Client: A tryptophan stands out at this site, on a set of strands rich in tyrosines and basic residues. The target is an Arm DNA-binding domain-containing protein from Pseudomonas, possibly just one domain of it, and the binder is an 83-residue minibinder.

Target sequence: MANITDKAMKAKPGQTHKWMSEVAIWGHGSLLARITPSGDRLFYFQYTNETGKRYALPIGTYGAGDDSATMTLSDARQRAMELASLHKTGIKNIREHLESKETARIAARNAELARLDAERATAETS

Starting binder: SKELEEAEKLILEAKNQDELIEVMKYLAKKGLSDLPIVSFDPDNDTVFFWNFDENQWKEIDDSDDFDEFMKFFKKYVEREAKQ

In silico complex, binder last:
Amino acid sequence: MANITDKAMKAKPGQTHKWMSEVAIWGHGSLLARITPSGDRLFYFQYTNETGKRYALPIGTYGAGDDSATMTLSDARQRAMELASLHKTGIKNIREHLESKETARIAARNAELARLDAERATAETS
Amino acid sequence: SKELEEAEKLILEAKNQDELIEVMKYLAKKGLSDLPIVSFDPDNDTVFFWNFDENQWKEIDDSDDFDEFMKFFKKYVEREAKQ
Repeated sequence: MANITDKAMKAKPGQTHKWMSEVAIWGHGSLLARITPSGDRLFYFQYTNETGKRYALPIGTYGAGDDSATMTLSDARQRAMELASLHKTGIKNIREHLESKETARIAARNAELARLDAERATAETS
Repeated sequence: SKELEEAEKLILEAKNQDELIEVMKYLAKKGLSDLPIVSFDPDNDTVFFWNFDENQWKEIDDSDDFDEFMKFFKKYVEREAKQ
């Protein structure tokens, strides 16, 4: 059941935090949204880790989705579904998985840059 | 403020998860449950805290979670007092 709407996400901030949720995949995660009193509109992915602990992982900020700083409600739903699908395949520690994947990406990029620098240095000493 | 300082004191005096939940229920009635690193879900009587080591919100589910929260919250209050 979808409980989050663009109308709800655009609501005027109140004096307290407003939390909203909708299931992405039953048993494997939910999309959460939060409107802070200061007017921030934030998305999270809620999941249960392998040890049974519940978490809400930040996934982005609500907006028009026309730059890297914001995501639409449709973008947030797609991301929550993606993460819930990973959870369903057995990857229960979502944050650790994403962190490990990012670390590997950075390492691969650095290795490629080092390789290109070595090729440049060799060509220049001719 | 005086009200924020009182809320922080009540949270610091909680000795376990059950006492913390009762404090958060009281603070919610006073309009003071809206704190920077702790959040209360009254529908499920559940406390979440911002885990600075993991950079995500985490549920207080057992005594280890409670101890971890109090470690972060004590540091937070100490830094605010030095401002």

Consultant: All the structures and binding changes here come from computation, and no measurement confirms them.

Client: What does Gln56Phe do? The binder's Gln56, on its third strand, hydrogen-bonds to the target's Tyr47 and rests against Tyr55, Leu57 and Arg95.

Consultant: This mutant is a far poorer predicted binder than the starting design, and no reliable complex emerges. Phenylalanine cannot make that hydrogen bond, and its ring may be too bulky for the space.

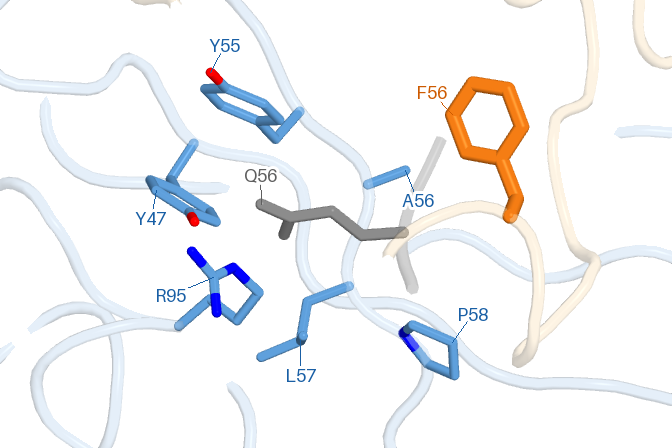
Gln56Phe laid onto the earlier pose near the target's Tyr47, Tyr55, Leu57 and Arg95, with the old side chain gray, the new one orange and target residues blue. These views use one predicted model apiece and draw its polar contacts as dashes; only those that persist from model to model count as bonds in the text.

Client: And Trp50Tyr? Trp50, on the binder's second strand, lies against the target's Pro58.

Consultant: Predicted binding is greatly reduced, and the binder's placement becomes uncertain. Proline rings stack well on aromatic faces, and tyrosine may offer too small a face here.

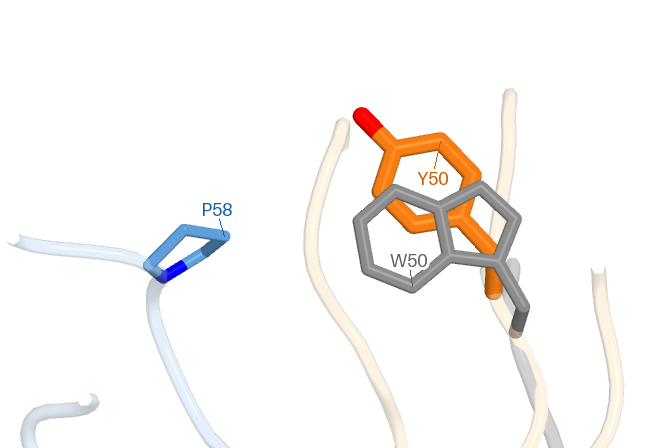
Trp50Tyr beside the target's Pro58.

Client: How about Lys58Gln, where the binder's third strand touches the target's Tyr55?

Consultant: It is computed to be favorable and becomes the best design so far. Gln58 still touches Tyr55. The binder's Ser39 and Phe48 gain packing with the target's Trp19, and Asp43 pairs with its Lys18, while Glu54 loses some contact with Arg95. Removing a positive charge near the target's Lys53 and Arg54 plausibly eases repulsion.

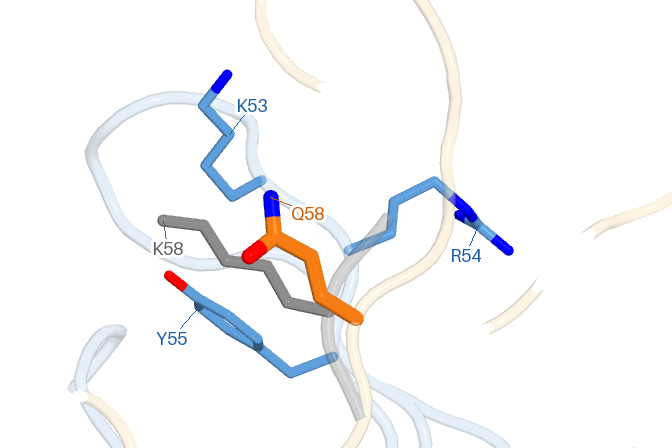
Lys58Gln with the target's Lys53, Arg54 and Tyr55.

Client: With Gln58 in place, what about Glu54Arg? This binder loop residue touches the target's Tyr55 and holds Arg95 by a salt bridge and a backbone hydrogen bond, but sits near the negative Glu96.

Consultant: It scores below the best design so far. The arginine keeps the backbone bond, hydrogen-bonds to Tyr55 and pairs with Glu96, but now puts a positive charge beside Arg95. Complementing Arg95 seems to matter more than complementing Glu96.

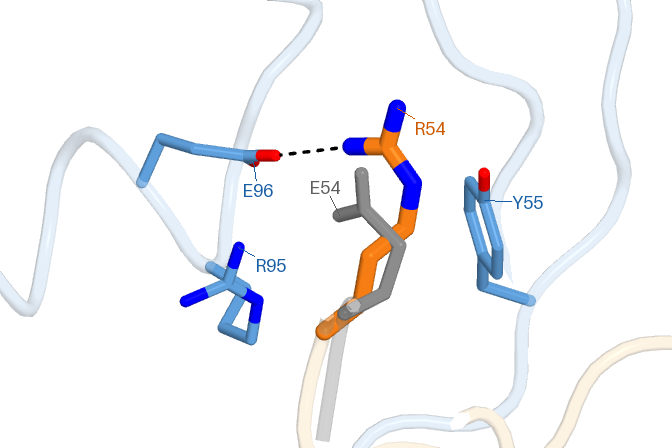
Glu54Arg with the target's Tyr55, Arg95 and Glu96.

Client: What happens with Glu59Gln? Glu59, on the binder's third strand, hydrogen-bonds to the target's Gln46 and meets Arg54 through backbone pairing, side-chain contact and a salt bridge.

Consultant: Predicted binding is improved, so this replacement is carried forward with Gln58. The salt bridge goes, but the other contacts stay. The binder's Glu68 gains a salt bridge to Lys53, and a backbone hydrogen bond from Ser33 to the target's His17 replaces Asp34's bond. The contacts give no clear reason for the gain, though the charge at 59 appears dispensable.

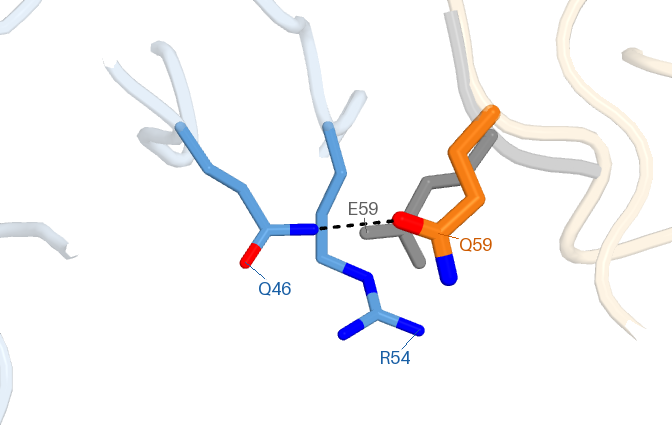
Glu59Gln with the target's Gln46 and Arg54.

Client: Asp65, in the binder's third helix, forms a salt bridge with the target's Lys53. How does Asp65Leu fare?

Consultant: It is predicted to destabilize the complex greatly. Leucine touches Lys53 but cannot balance its charge, and Glu68's bridge to that lysine also disappears. Greasy contact seems a poor substitute for charge pairing here.

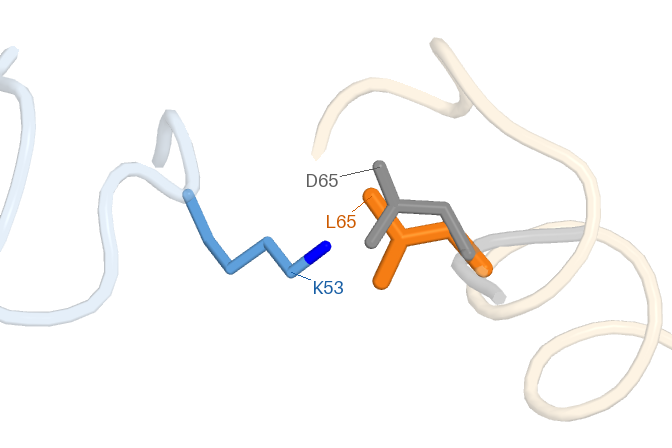
Asp65Leu beside the target's Lys53.

Client: And Asp65Tyr, replacing that same partner of Lys53?

Consultant: This mutant scores far below the best design so far. Tyrosine lies against Lys53 and hydrogen-bonds to the backbone of the target's Gly52 and Lys53. The His17 bond passes from Ser33 back to Asp34, and the binder's Trp57 loses its packing with the target's Ala56. As with leucine, the missing negative charge is the likely cost.

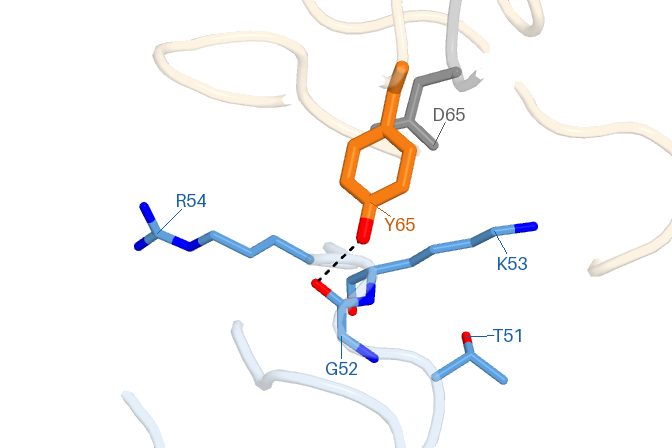
Asp65Tyr with the target's Thr51, Gly52, Lys53 and Arg54.

Client: What of Phe48Asp? Phe48, on the binder's second strand, nestles against the target's Trp19 and Leu32.

Consultant: The replacement is computed to be unfavorable. Asp48 makes no lasting contact with the target, and the binder's Ser33, Asp41 and Gln59 lose contacts with His17, Trp19 and Gln46, respectively. A short, charged side chain probably cannot cover this hydrophobic patch, however basic the wider site is.

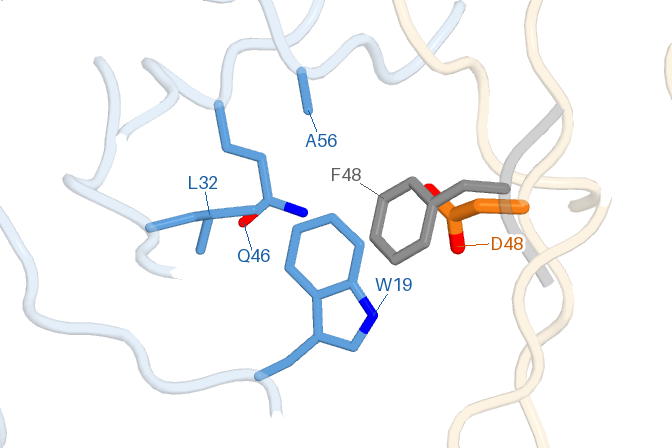
Phe48Asp with the target's Trp19, Leu32, Gln46 and Ala56.

Client: Asp61, in a binder loop, currently forms a salt bridge with the target's Arg54. What does Asp61Gln do?

Consultant: Predicted binding is essentially unchanged, and Asp61 stays. Glutamine only grazes the target's Gly52, Lys53 and Arg54, and Glu68's bridge to Lys53 is lost. These pairings apparently add little, perhaps because water competes for them.

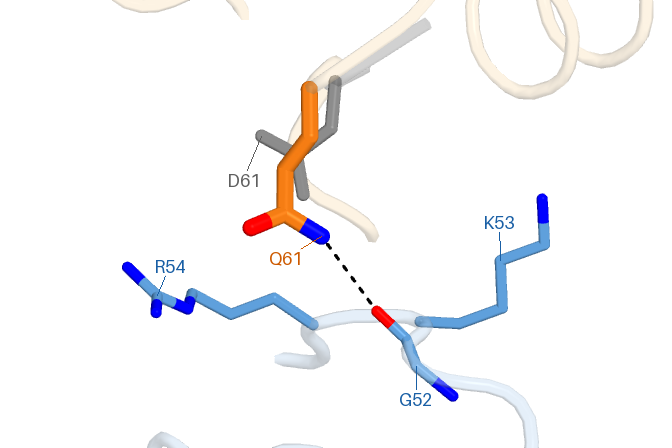
Asp61Gln with the target's Gly52, Lys53 and Arg54.

Client: How about Gln56Trp, at the glutamine that bonds to the target's Tyr47 and fits among Tyr55, Leu57 and Arg95?

Consultant: It is a much poorer predicted binder, with no dependable binding arrangement. Together with phenylalanine, it suggests that this spot cannot accommodate a large ring.

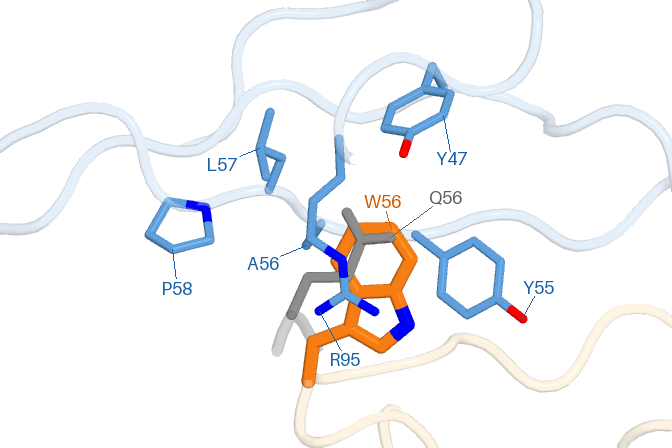
Gln56Trp with the target's Tyr47, Tyr55, Leu57 and Arg95.

Client: And Trp57Phe? The binder's Trp57, on the third strand, touches the target's Tyr44 and Ala56 and pairs with the Ala56 backbone.

Consultant: This is predicted to stabilize the complex, so Phe57 joins Gln58 and Gln59 in the best design so far. It keeps the backbone bond and lies against Tyr44 and the target's Arg34. The smaller ring may fit more comfortably, but tryptophan also reaches Arg34 in the starting design, so that contact is not a full explanation.

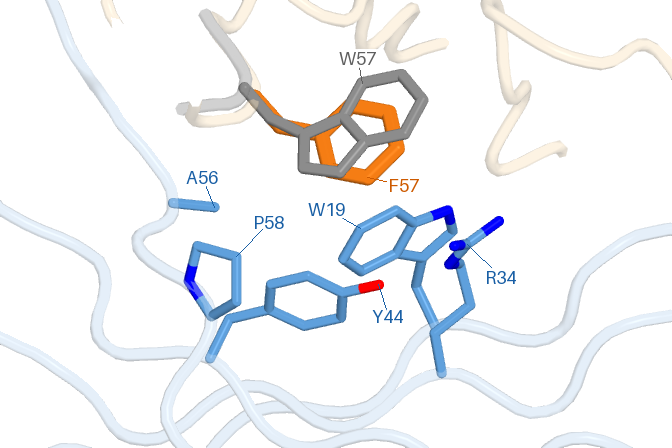
Trp57Phe with the target's Trp19, Arg34, Tyr44, Ala56 and Pro58.

Client: On that design, what does Gln56Ala do? Gln56 still bonds to Tyr47 and touches Tyr55, Leu57 and Arg95.

Consultant: Predicted binding is reduced. Alanine retains only the Leu57 contact. The binder's Glu54 no longer sits close to the target's Glu96, but any relief seems too small to offset the lost hydrogen bond and packing.

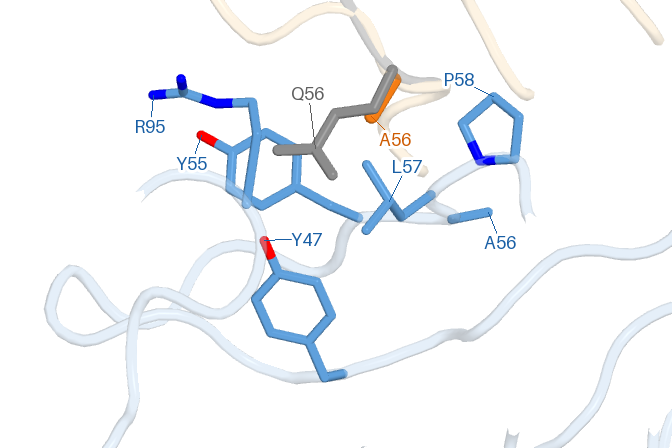
Gln56Ala with the target's Tyr47, Tyr55, Leu57 and Arg95.

Client: What about Tyr26Phe, in the binder's second helix, where tyrosine has no persistent contact with the target?

Consultant: It scores about level with the best design so far and is not kept. Phenylalanine also stays clear of the target, so losing the hydroxyl presumably leaves the interface undisturbed.

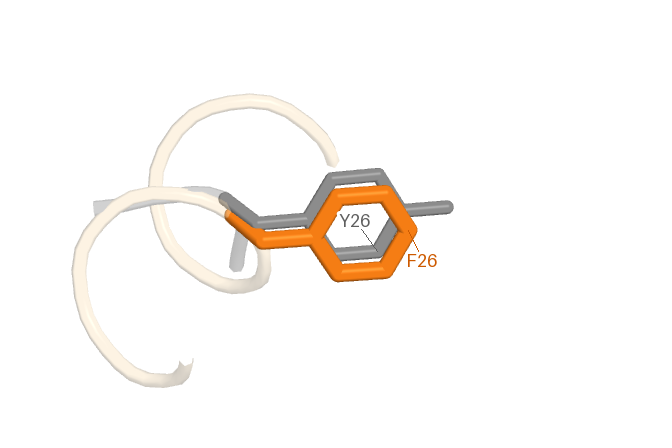
Tyr26Phe, with no target residue close enough to be drawn.

Client: And Gln56Gly, removing the side chain that meets the target's Tyr47, Tyr55, Leu57 and Arg95?

Consultant: That is computed to be strongly unfavorable. Glycine merely brushes the target's Ala56 and Pro58, although the binder's Phe57 gains contact with Trp19. It gives up even alanine's hold on Leu57, and its flexibility may loosen the strand.

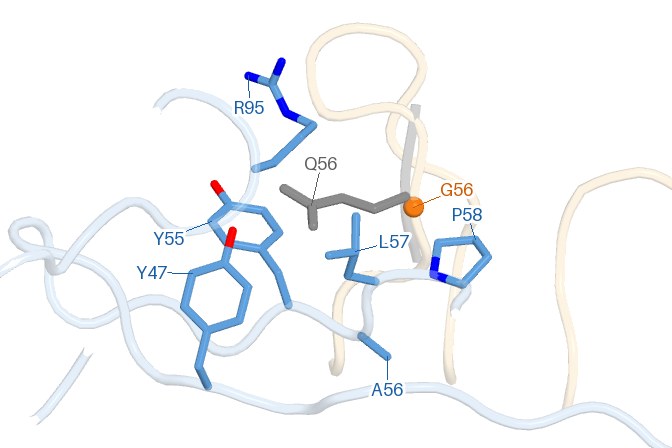
Gln56Gly with the target's Tyr47, Tyr55, Ala56, Leu57, Pro58 and Arg95.

Client: How does Asp65Tyr behave with Phe57 present? Asp65 still forms its salt bridge with the target's Lys53.

Consultant: Again the mutant scores far below the best design so far. This time tyrosine makes no sustained target contact, while the binder's Phe48 picks up the target's Ala56. Every replacement at 65 loses the salt bridge, whatever else it touches, which points to the charge as the important feature.

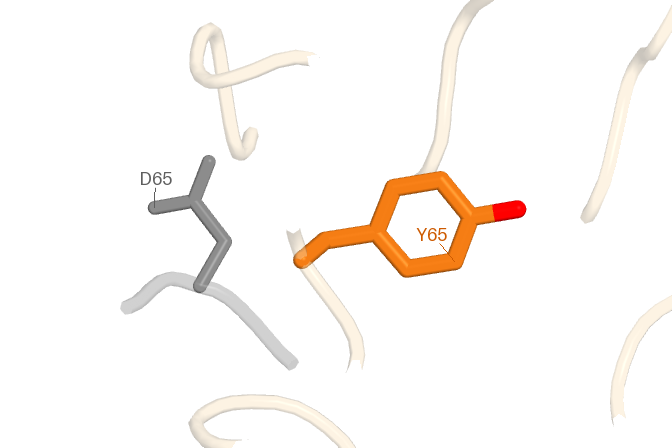
Asp65Tyr, with the old binder laid onto the new pose and no target residue close enough to be drawn.

Client: What does Asn55Lys do? The binder's Asn55, on the third strand, only skims the target's Pro58 and Arg95.

Consultant: It leaves predicted binding about the same and is not adopted. Lysine forms a salt bridge with the target's Glu99, but a flexible pair at the rim may be worth little.

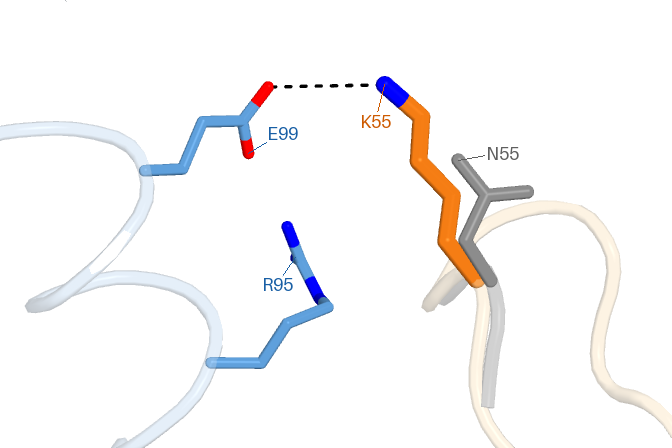
Asn55Lys with the target's Arg95 and Glu99.

Client: Which design is best overall?

Consultant: The one carrying Trp57Phe+Lys58Gln+Glu59Gln, all on the third strand. It is a far better predicted binder than the starting design, and its interface is modelled with confidence.

Final binder: SKELEEAEKLILEAKNQDELIEVMKYLAKKGLSDLPIVSFDPDNDTVFFWNFDENQFQQIDDSDDFDEFMKFFKKYVEREAKQ

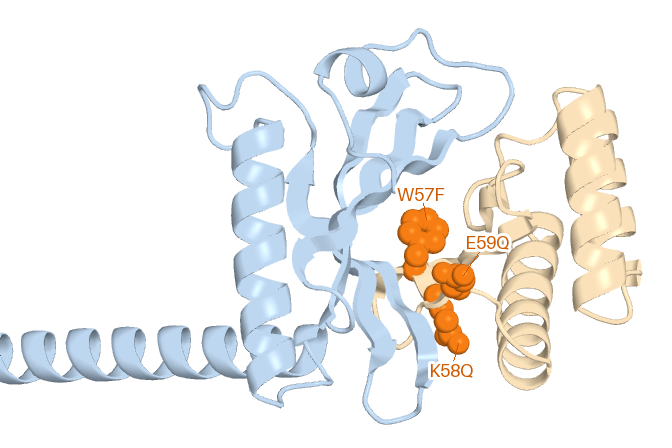
The whole final complex, with the target pale blue, the binder pale orange and the side chains that differ from the start as orange spheres.

Client: So what does this target want from a binder?

Consultant: The predictions favor a strand that pairs, through binder positions 57 and 59, with the backbone of the target's Ala56 and Arg54. Along it they prefer glutamine at 56, bonding to Tyr47 and filling the space by Tyr55, Leu57 and Arg95. Phenylalanine suits 57, against Arg34 and Tyr44, and neutral glutamines suit 58 and 59.

On the neighboring strand they favor aromatic cover, with Phe48 against the target's Trp19 and Leu32, and Trp50 against Pro58. Negative charge is preferred at particular places, with Asp65 facing the target's Lys53 and Glu54 facing Arg95. Binder positions 26, 55 and 61 tolerate the replacements tried, so a salt bridge alone does not guarantee a predicted gain.

The predictions argue against large rings or tiny residues at 56, tyrosine at 50, aspartate at 48, a positive charge at 54 or 58, and giving up the negative charge at 65.